Q: What is the target, and where does the binder sit on it? The target sequence is: MNEITVSVAGMKGEDCIQRIESALLSLNGIERALADLKEETVTIVYDEEAVEVSAIMQTIEEAGYQPA
The starting antibody Fv is: VH: EVQLVQSGAEVKKPGASVKVSCKASGYIFLYDLIHWVRQAPGQGLEWIGGIYPIRGSTYYRRKFQGRVTMTADTSTSTVYMELSSLRSEDTAVYYCARNHAVSGYIAYWGQGTLVTVSS VL: DVQVTQSPSSLSASVGDRVTITCRSSESLLSYGGKNFLSWYLHKPGKAPQLLIYEASNRASGVPDRFSGSGSGTDFTLTISSLQPEDFATYYCQQYDDDPHTFGQGTKVEIK

Predicted complex (target, then binder):
């Protein structure tokens, strides 16, 4: 298990928390996804053998947000 | 297959409360935002609020703040909306609905629950 | 609050007509990720609303090709290229960019 924290542009309102977290938790290999609206970050705990960081980033983009 | 099944119609007097249930089946419940939307006779659709069960978070439209409570029972995959201090203008069909898993739009709707508030 | 306003409030049309409904948002719905957080629904009395279009232009699964969405930012359009008997209904746009999620007032499409 690895942990990363990703800056995410475009987070507005409380509902973006559910959108980002729900999208990430739909991936195999994600154990936890915690969005922080105030810091504009998402912290992800994941199985590096099951999911690539590039898939994590793409999922955030597909939800309509911009990872940095 | 995704299904949202709501409780049956209710008739209430002004000042009472109503609690509408919405049971989800055919998917993993915890990760969803469940919305509540209503339509009064001759009116358009009105978003009331939503609940995100994994965090226990609720989001209410300001006009309903203080009168609405949304809860979830994860053991039965059921969400509830309770509206208190009912008025005649609360007469409406109430829908629960869920987001698409990846995107934030409402993809699936319950069948609706008619709540009638009359003297 | 982000407001969305539809035009017209109602219209009369015949089977086979091209129908255009507009939705204007008080704030841009274009996300930093390039998505427009705008959806369109069809609603008939006694039935649950039905999703037609999401992200301004994407047809939902099972929605006929005659339905299309376009626009970006603040101005959006739903087009029905050739109206069918089952299309007489009320249509709603919804923004889902920010709390509270808001619906347009609706456009009733009636048979002429």
């Amino acid at each position: 298990m690895n942990e990363i924290t990703v800056s995410v542009a475009g987070m507005k309102g409380e509902d973006c928390i559910q959108r980002i977290e729900s999208a990430l938790l739909s991936l195999n290999g994600i154990e936890r996804a915690l969005a922080d609206l105030k810091e504009e970050t998402v912290t992800i705990v994941y199985d590096e053998e099951a999911v690539e960081v590039s898939a994590i980033m793409q999922t955030i983009e597909e939800a309509g947000y911009q990872p940095a | 297959e995704v299904q949202l099944v709501q409780s049956g119609a209710e008739v209430k007097k002004p000042g009472a409360s109503v609690k509408v249930s919405c049971k989800a089946s055919g998917y993993i419940f915890l990760y969803d935002l469940i919305h509540w939307v209503r339509q009064a006779p001759g009116q358009g659709l009105e978003w009331i609020g939503g609940i995100y069960p994994i965090r226990g978070s609720t989001y209410y439209r300001r006009k309903f703040q203080g009168r609405v409570t949304m809860t979830a029972d994860t053991s039965t995959s059921t969400v509830y909306m309770e509206l208190s201090s009912l008025r005649s203008e609360d007469t409406a069909v109430y829908y629960c609905a869920r987001n698409h898993a990846v995107s934030g739009y409402i993809a699936y709707w319950g069948q609706g629950t008619l709540v009638t508030v009359s003297s | 609050d982000v407001q969305v306003t539809q035009s017209p409030s109602s219209l009369s049309a015949s089977v086979g007509d091209r129908v255009t409904i507009t939705c204007r948002s008080s704030e841009s719905l274009l996300s930093y990720g390039g998505k427009n957080f705008l959806s369109w629904y069809l609603h008939k009395p006694g039935k649950a609303p039905q999703l037609l279009i999401y992200e301004a232009s994407n047809r939902a699964s099972g929605v006929p090709d005659r339905f299309s969405g376009s626009g970006s930012g603040t101005d959006f359009t739903l087009t029905i290229s050739s109206l069918q008997p089952e299309d007489f209904a009320t249509y709603y746009c919804q923004q889902y960019d920010d709390d509270p999620h808001t619906f347009g007032q609706g456009t009733k499409v009636e048979i002429k």

A: It is an HMA domain-containing protein from Bacillaceae, possibly just one domain of it. The site is mostly helical, spanning target E14 to S26 and T59 to A63, with adjoining loops and the strand residues L34 and A35. All effects on binding described here, like the structures, come from a predictive model and not from experiment. HC and LC mark the antibody's heavy and light chains, each numbered sequentially.

Q: What does LC F37I do?

A: LC F37, in CDR-L1, rests against target G64. The variant is a poorer predicted binder than the start, which remains the parent, meaning the best design so far. The model cannot place the variant reliably, so any need for the broad aromatic ring is only an inference.

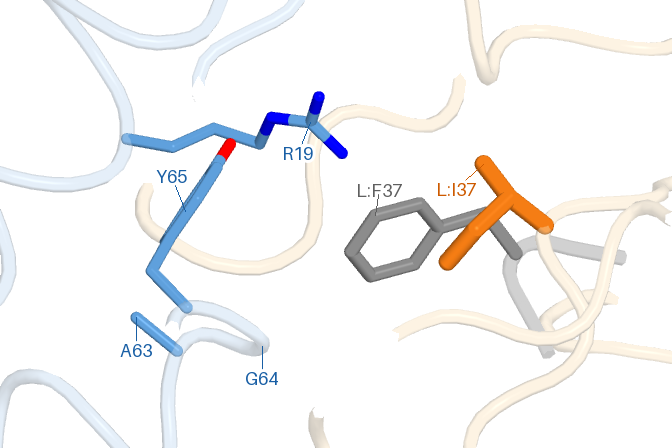
LC F37I near target R19, A63, G64 and Y65, with the old side chain gray, the new one orange and target residues blue. Each close-up shows one of several predicted models, with close polar atoms joined by dashes; some don't hold up in repeat predictions, and the text doesn't count them.

Q: And LC Y32F, in the same loop?

A: The tyrosine lies against target loop residues A9 and G10. Predicted affinity is about the same, so the parent stays. Phenylalanine keeps both contacts, suggesting that the hydroxyl adds little.

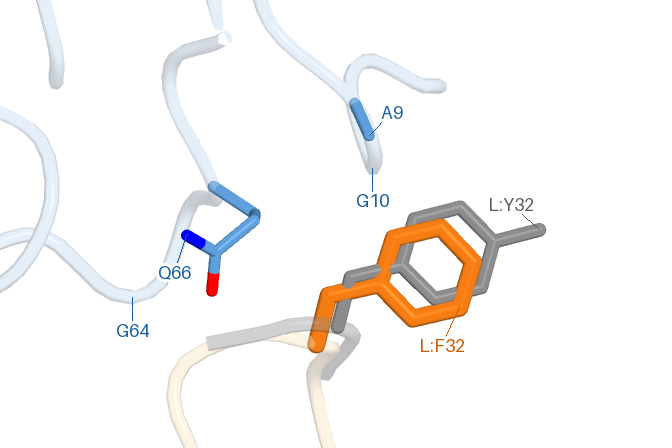
LC Y32F beside target A9, G10, G64 and Q66.

Q: What about LC D99L, in CDR-L3?

A: The aspartate hydrogen-bonds to the backbone of target E14 but sits near the negative charge of target D15. Predicted affinity increases, and this variant becomes the parent. Leucine settles against D15. Relief of repulsion probably outweighs the lost bond, although LC D98 now approaches that same target charge.

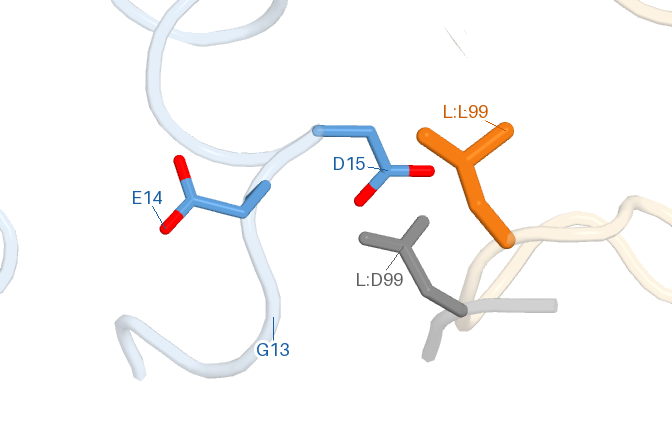
LC D99L with target G13, E14 and D15.

Q: How does LC S31A fare?

A: This CDR-L1 serine hydrogen-bonds to the backbone of target G64. The calculation is essentially indifferent, and the parent is kept. Alanine only grazes G64, and LC G33 loses its backbone bond there too. LC Y32 shifts from target A9 and G10 to E61 and Y65, which may compensate.

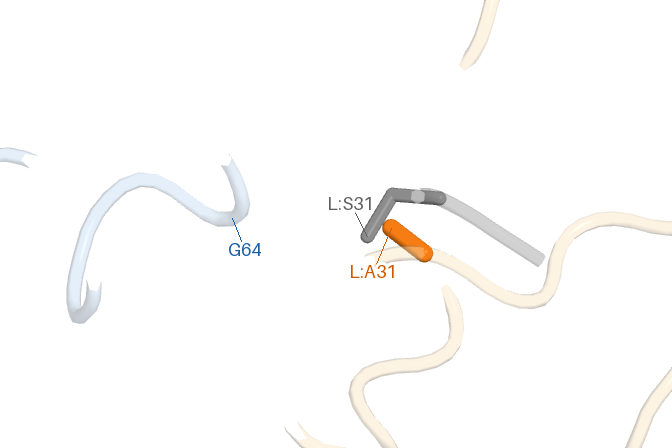
LC S31A next to target G64.

Q: What happens with HC R55V, in CDR-H2?

A: The arginine touches target I17, forms a salt bridge with target E21 and hydrogen-bonds to the backbone of target A35. Its replacement is strongly disfavored by the calculation. No dependable pose emerges, but a short, uncharged valine presumably cannot supply those polar links.

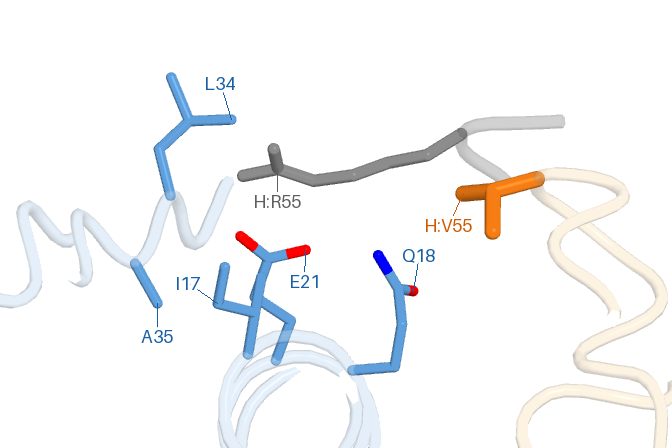
HC R55V among target I17, Q18, E21, L34 and A35.

Q: And HC Y59R?

A: In the parent, this CDR-H2 tyrosine just brushes target E14. Predicted affinity decreases sharply. Arginine gains a salt bridge with E14, while LC Y32 loses contact with target Q66. These changes do not readily explain so large a drop.

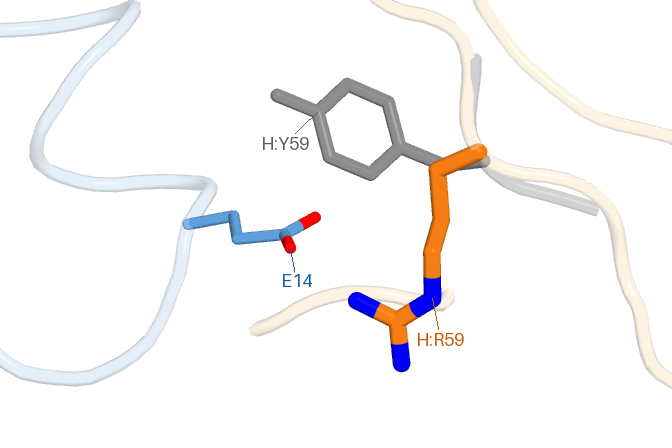
HC Y59R beside target E14.

Q: What does HC V102F do in CDR-H3?

A: The valine nestles against target A23 and E62. The replacement is expected to hurt. Phenylalanine keeps only A23, and HC A101 loses a backbone hydrogen bond to that residue. The ring may be too bulky for this space between the helices.

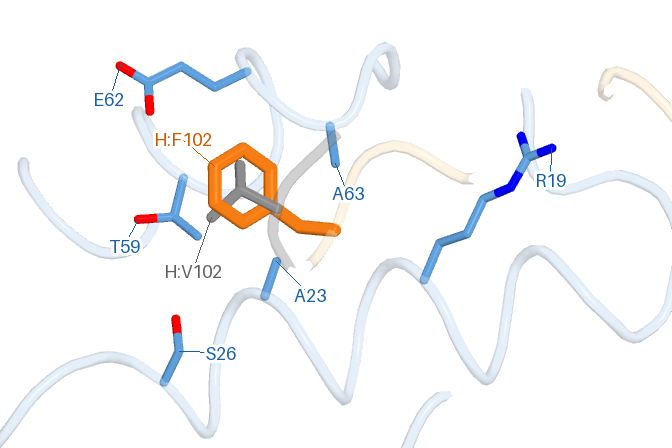
HC V102F amid target R19, A23, S26, T59, E62 and A63.

Q: What about HC I54L?

A: This CDR-H2 isoleucine scarcely reaches target L25. The variant is favored by the calculation and becomes the parent, retaining LC D99L. Leucine only skims target E21 and L25, but HC Y31 gains a backbone hydrogen bond to target Q18 and contact with target S22, and HC Y59 meets target E14. The benefit may be indirect, through how the loops settle.

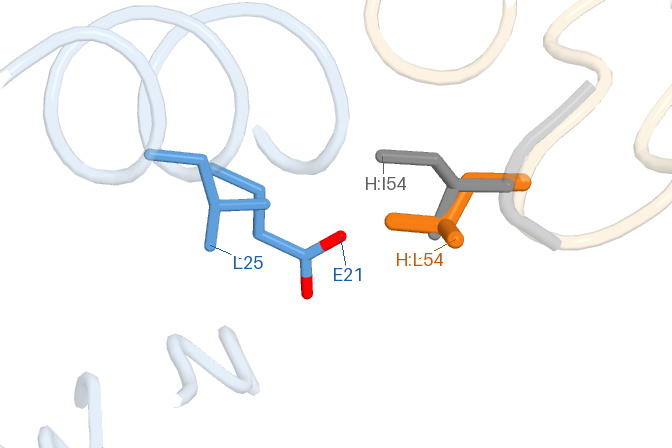
HC I54L near target E21 and L25.

Q: And HC G104Q?

A: This CDR-H3 glycine makes marginal contact with target R19. Predicted affinity decreases. Glutamine leans on R19, but HC Y31 and HC N99 lose hydrogen bonds to target Q18. Adding a side chain seems to displace more useful contacts.

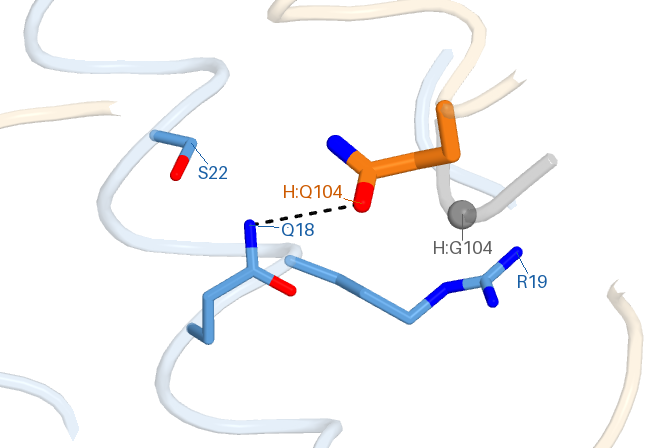
HC G104Q with target Q18, R19 and S22.

Q: How does HC L33I compare with the parent?

A: The leucine, in CDR-H1, sits against target Q18. The variant is a poorer predicted binder. Isoleucine still touches Q18, while HC Y59 loses target E14. Leucine's particular shape may matter, though the contacts offer little explanation.

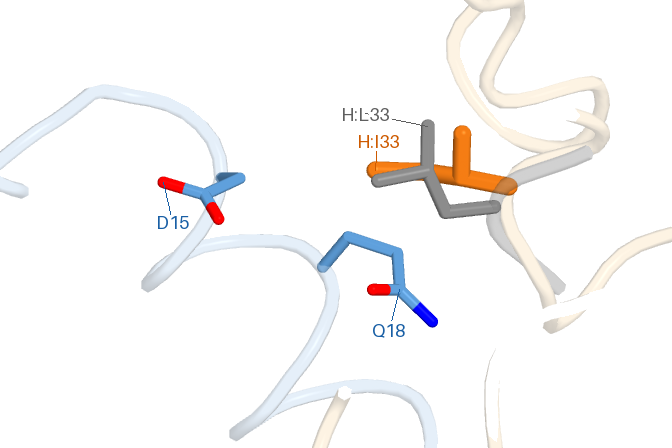
HC L33I beside target D15 and Q18.

Q: What happens with HC Y59K?

A: The tyrosine now lies against target E14 and D15. This replacement is expected to hurt badly. Lysine finds no lasting contact, HC L33 loses target Q18, and HC Y52 trades its hydrogen bond to target E21 for one to target D15. With arginine also disfavored, the position seems to suit a ring more than a flexible, positive side chain.

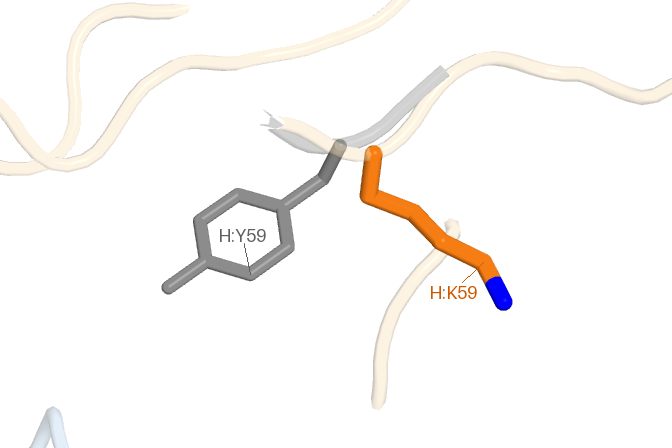
HC Y59K, with the parent overlaid on the variant's pose.

Q: And HC R55K?

A: The arginine still links target I17, E21 and the A35 backbone. Predicted affinity decreases steeply. Lysine retains only the E21 salt bridge, and HC Y52 again switches its hydrogen bond to target D15. Taken with valine, this suggests that arginine's reach and branched hydrogen-bonding group matter beyond its charge.

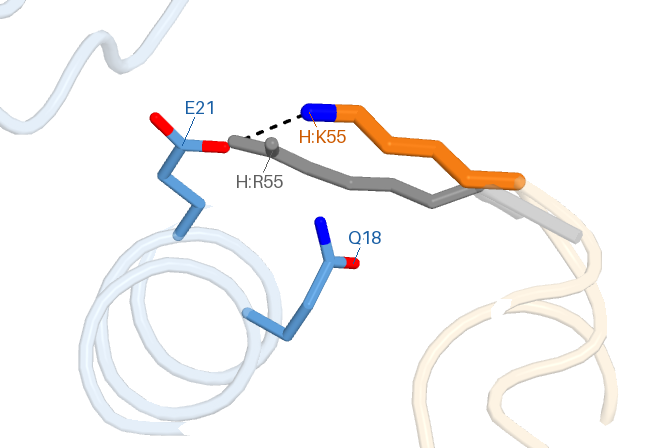
HC R55K near target Q18 and E21, with the parent overlaid on the variant's pose.

Q: What does HC L33Q do?

A: It replaces the leucine resting on target Q18, and is disfavored by the calculation. Glutamine also touches Q18, but HC Y31 loses its bond to that residue and HC Y59 loses target E14. As with isoleucine, the local contact survives while others go, so leucine may help seat its neighbors.

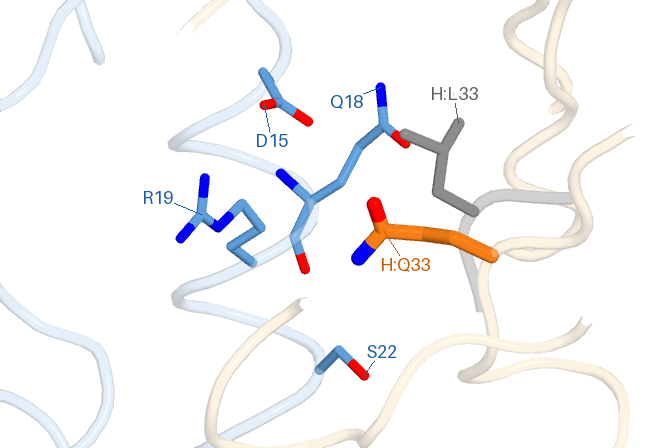
HC L33Q among target D15, Q18, R19 and S22.

Q: What about HC Y52F, in CDR-H2?

A: The tyrosine lies against target Q18 and hydrogen-bonds to target E21. The variant is a far poorer predicted binder. Phenylalanine keeps the Q18 contact but cannot make the bond, and HC Y31 and HC L33 lose their hold on target Q18. The hydroxyl probably helps anchor this whole patch.

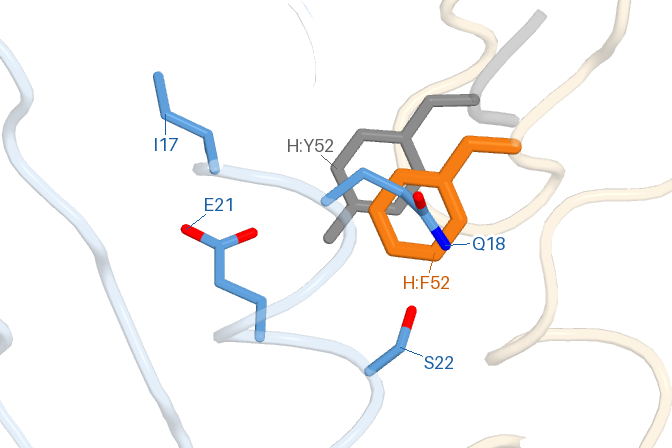
HC Y52F with target I17, Q18, E21 and S22.

Q: How does LC L99R fare?

A: The leucine carried forward here touches target D15. Its replacement is heavily disfavored by the calculation. Arginine forms salt bridges with target E14 and D15, while LC F37 loses target G64. The contacts alone do not explain this; perhaps shielding either charge from water is costly here, since leucine also outranks aspartate.

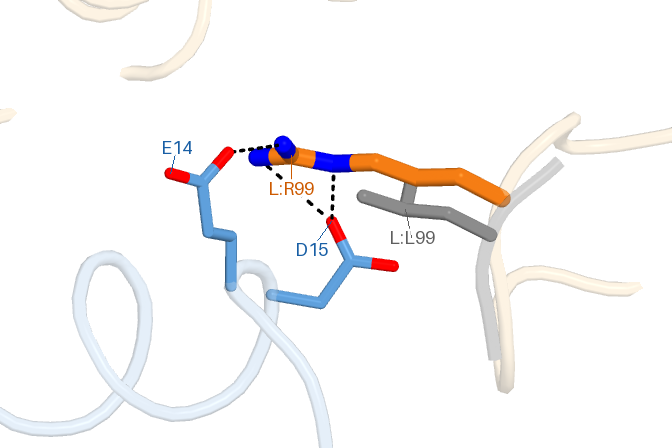
LC L99R beside target E14 and D15.

Q: And HC Y52H?

A: The parent's tyrosine meets target Q18 and bonds to target E21. Predicted affinity decreases greatly, and the variant's placement is too uncertain to read contacts from. Histidine is shorter and, like phenylalanine, may be unable to reproduce the bond to E21.

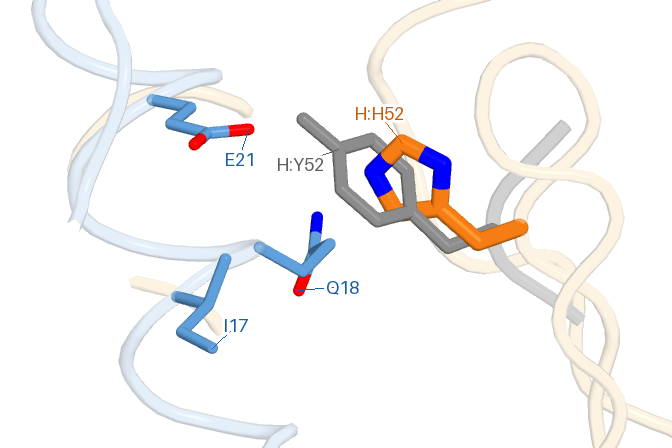
HC Y52H near target I17, Q18 and E21.

Q: What does HC D32H do in CDR-H1?

A: The aspartate has only glancing contact with target Q18. The replacement is expected to help, and the variant becomes the parent. Histidine rests on target S22, and HC V102 gains target A23 and A63, although HC Y31 and HC N99 lose hydrogen bonds to target Q18. Closer packing across the helices plausibly outweighs those losses.

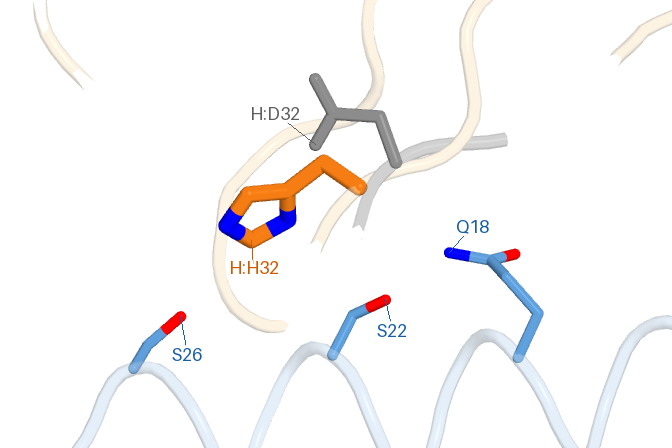
HC D32H with target Q18, S22 and S26.

Q: Which design ranks highest overall?

A: LC D99L + HC I54L + HC D32H, a far better predicted binder than the start, with a confidently modelled interface. Its sequence is: VH: EVQLVQSGAEVKKPGASVKVSCKASGYIFLYHLIHWVRQAPGQGLEWIGGIYPLRGSTYYRRKFQGRVTMTADTSTSTVYMELSSLRSEDTAVYYCARNHAVSGYIAYWGQGTLVTVSS VL: DVQVTQSPSSLSASVGDRVTITCRSSESLLSYGGKNFLSWYLHKPGKAPQLLIYEASNRASGVPDRFSGSGSGTDFTLTISSLQPEDFATYYCQQYDDLPHTFGQGTKVEIK

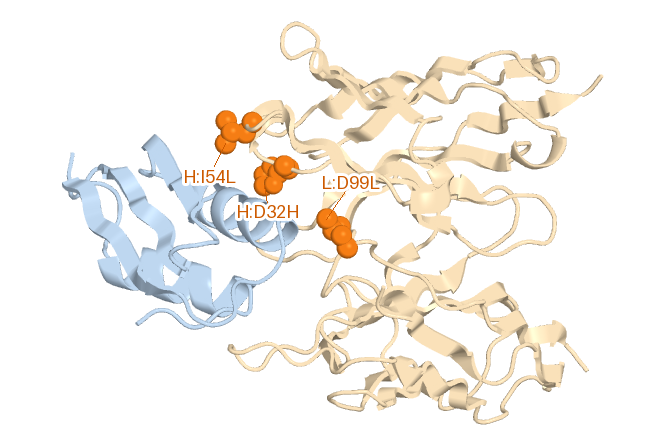
The whole final complex, with the target pale blue, the binder pale orange and side chains that differ from the start as orange spheres.

Q: What does this target want from a binder?

A: The predictions favor an anchor around target E21: tyrosine at HC 52 for its hydroxyl, and arginine at HC 55, which also reaches target I17 and A35. Nearby, they prefer histidine at HC 32, leucine at HC 33 and HC 54, and tyrosine at HC 59. In CDR-H3 they favor compact residues, valine at HC 102 and glycine at HC 104.

On the light chain, they favor phenylalanine at LC 37 and uncharged leucine at LC 99, facing target D15, while the hydroxyl of either LC S31 or LC Y32 appears dispensable. They argue against added bulk at those CDR-H3 positions, even conservative replacements in the anchor, and positive charge at HC 59 or LC 99, however inviting the acidic target E14 and D15 look.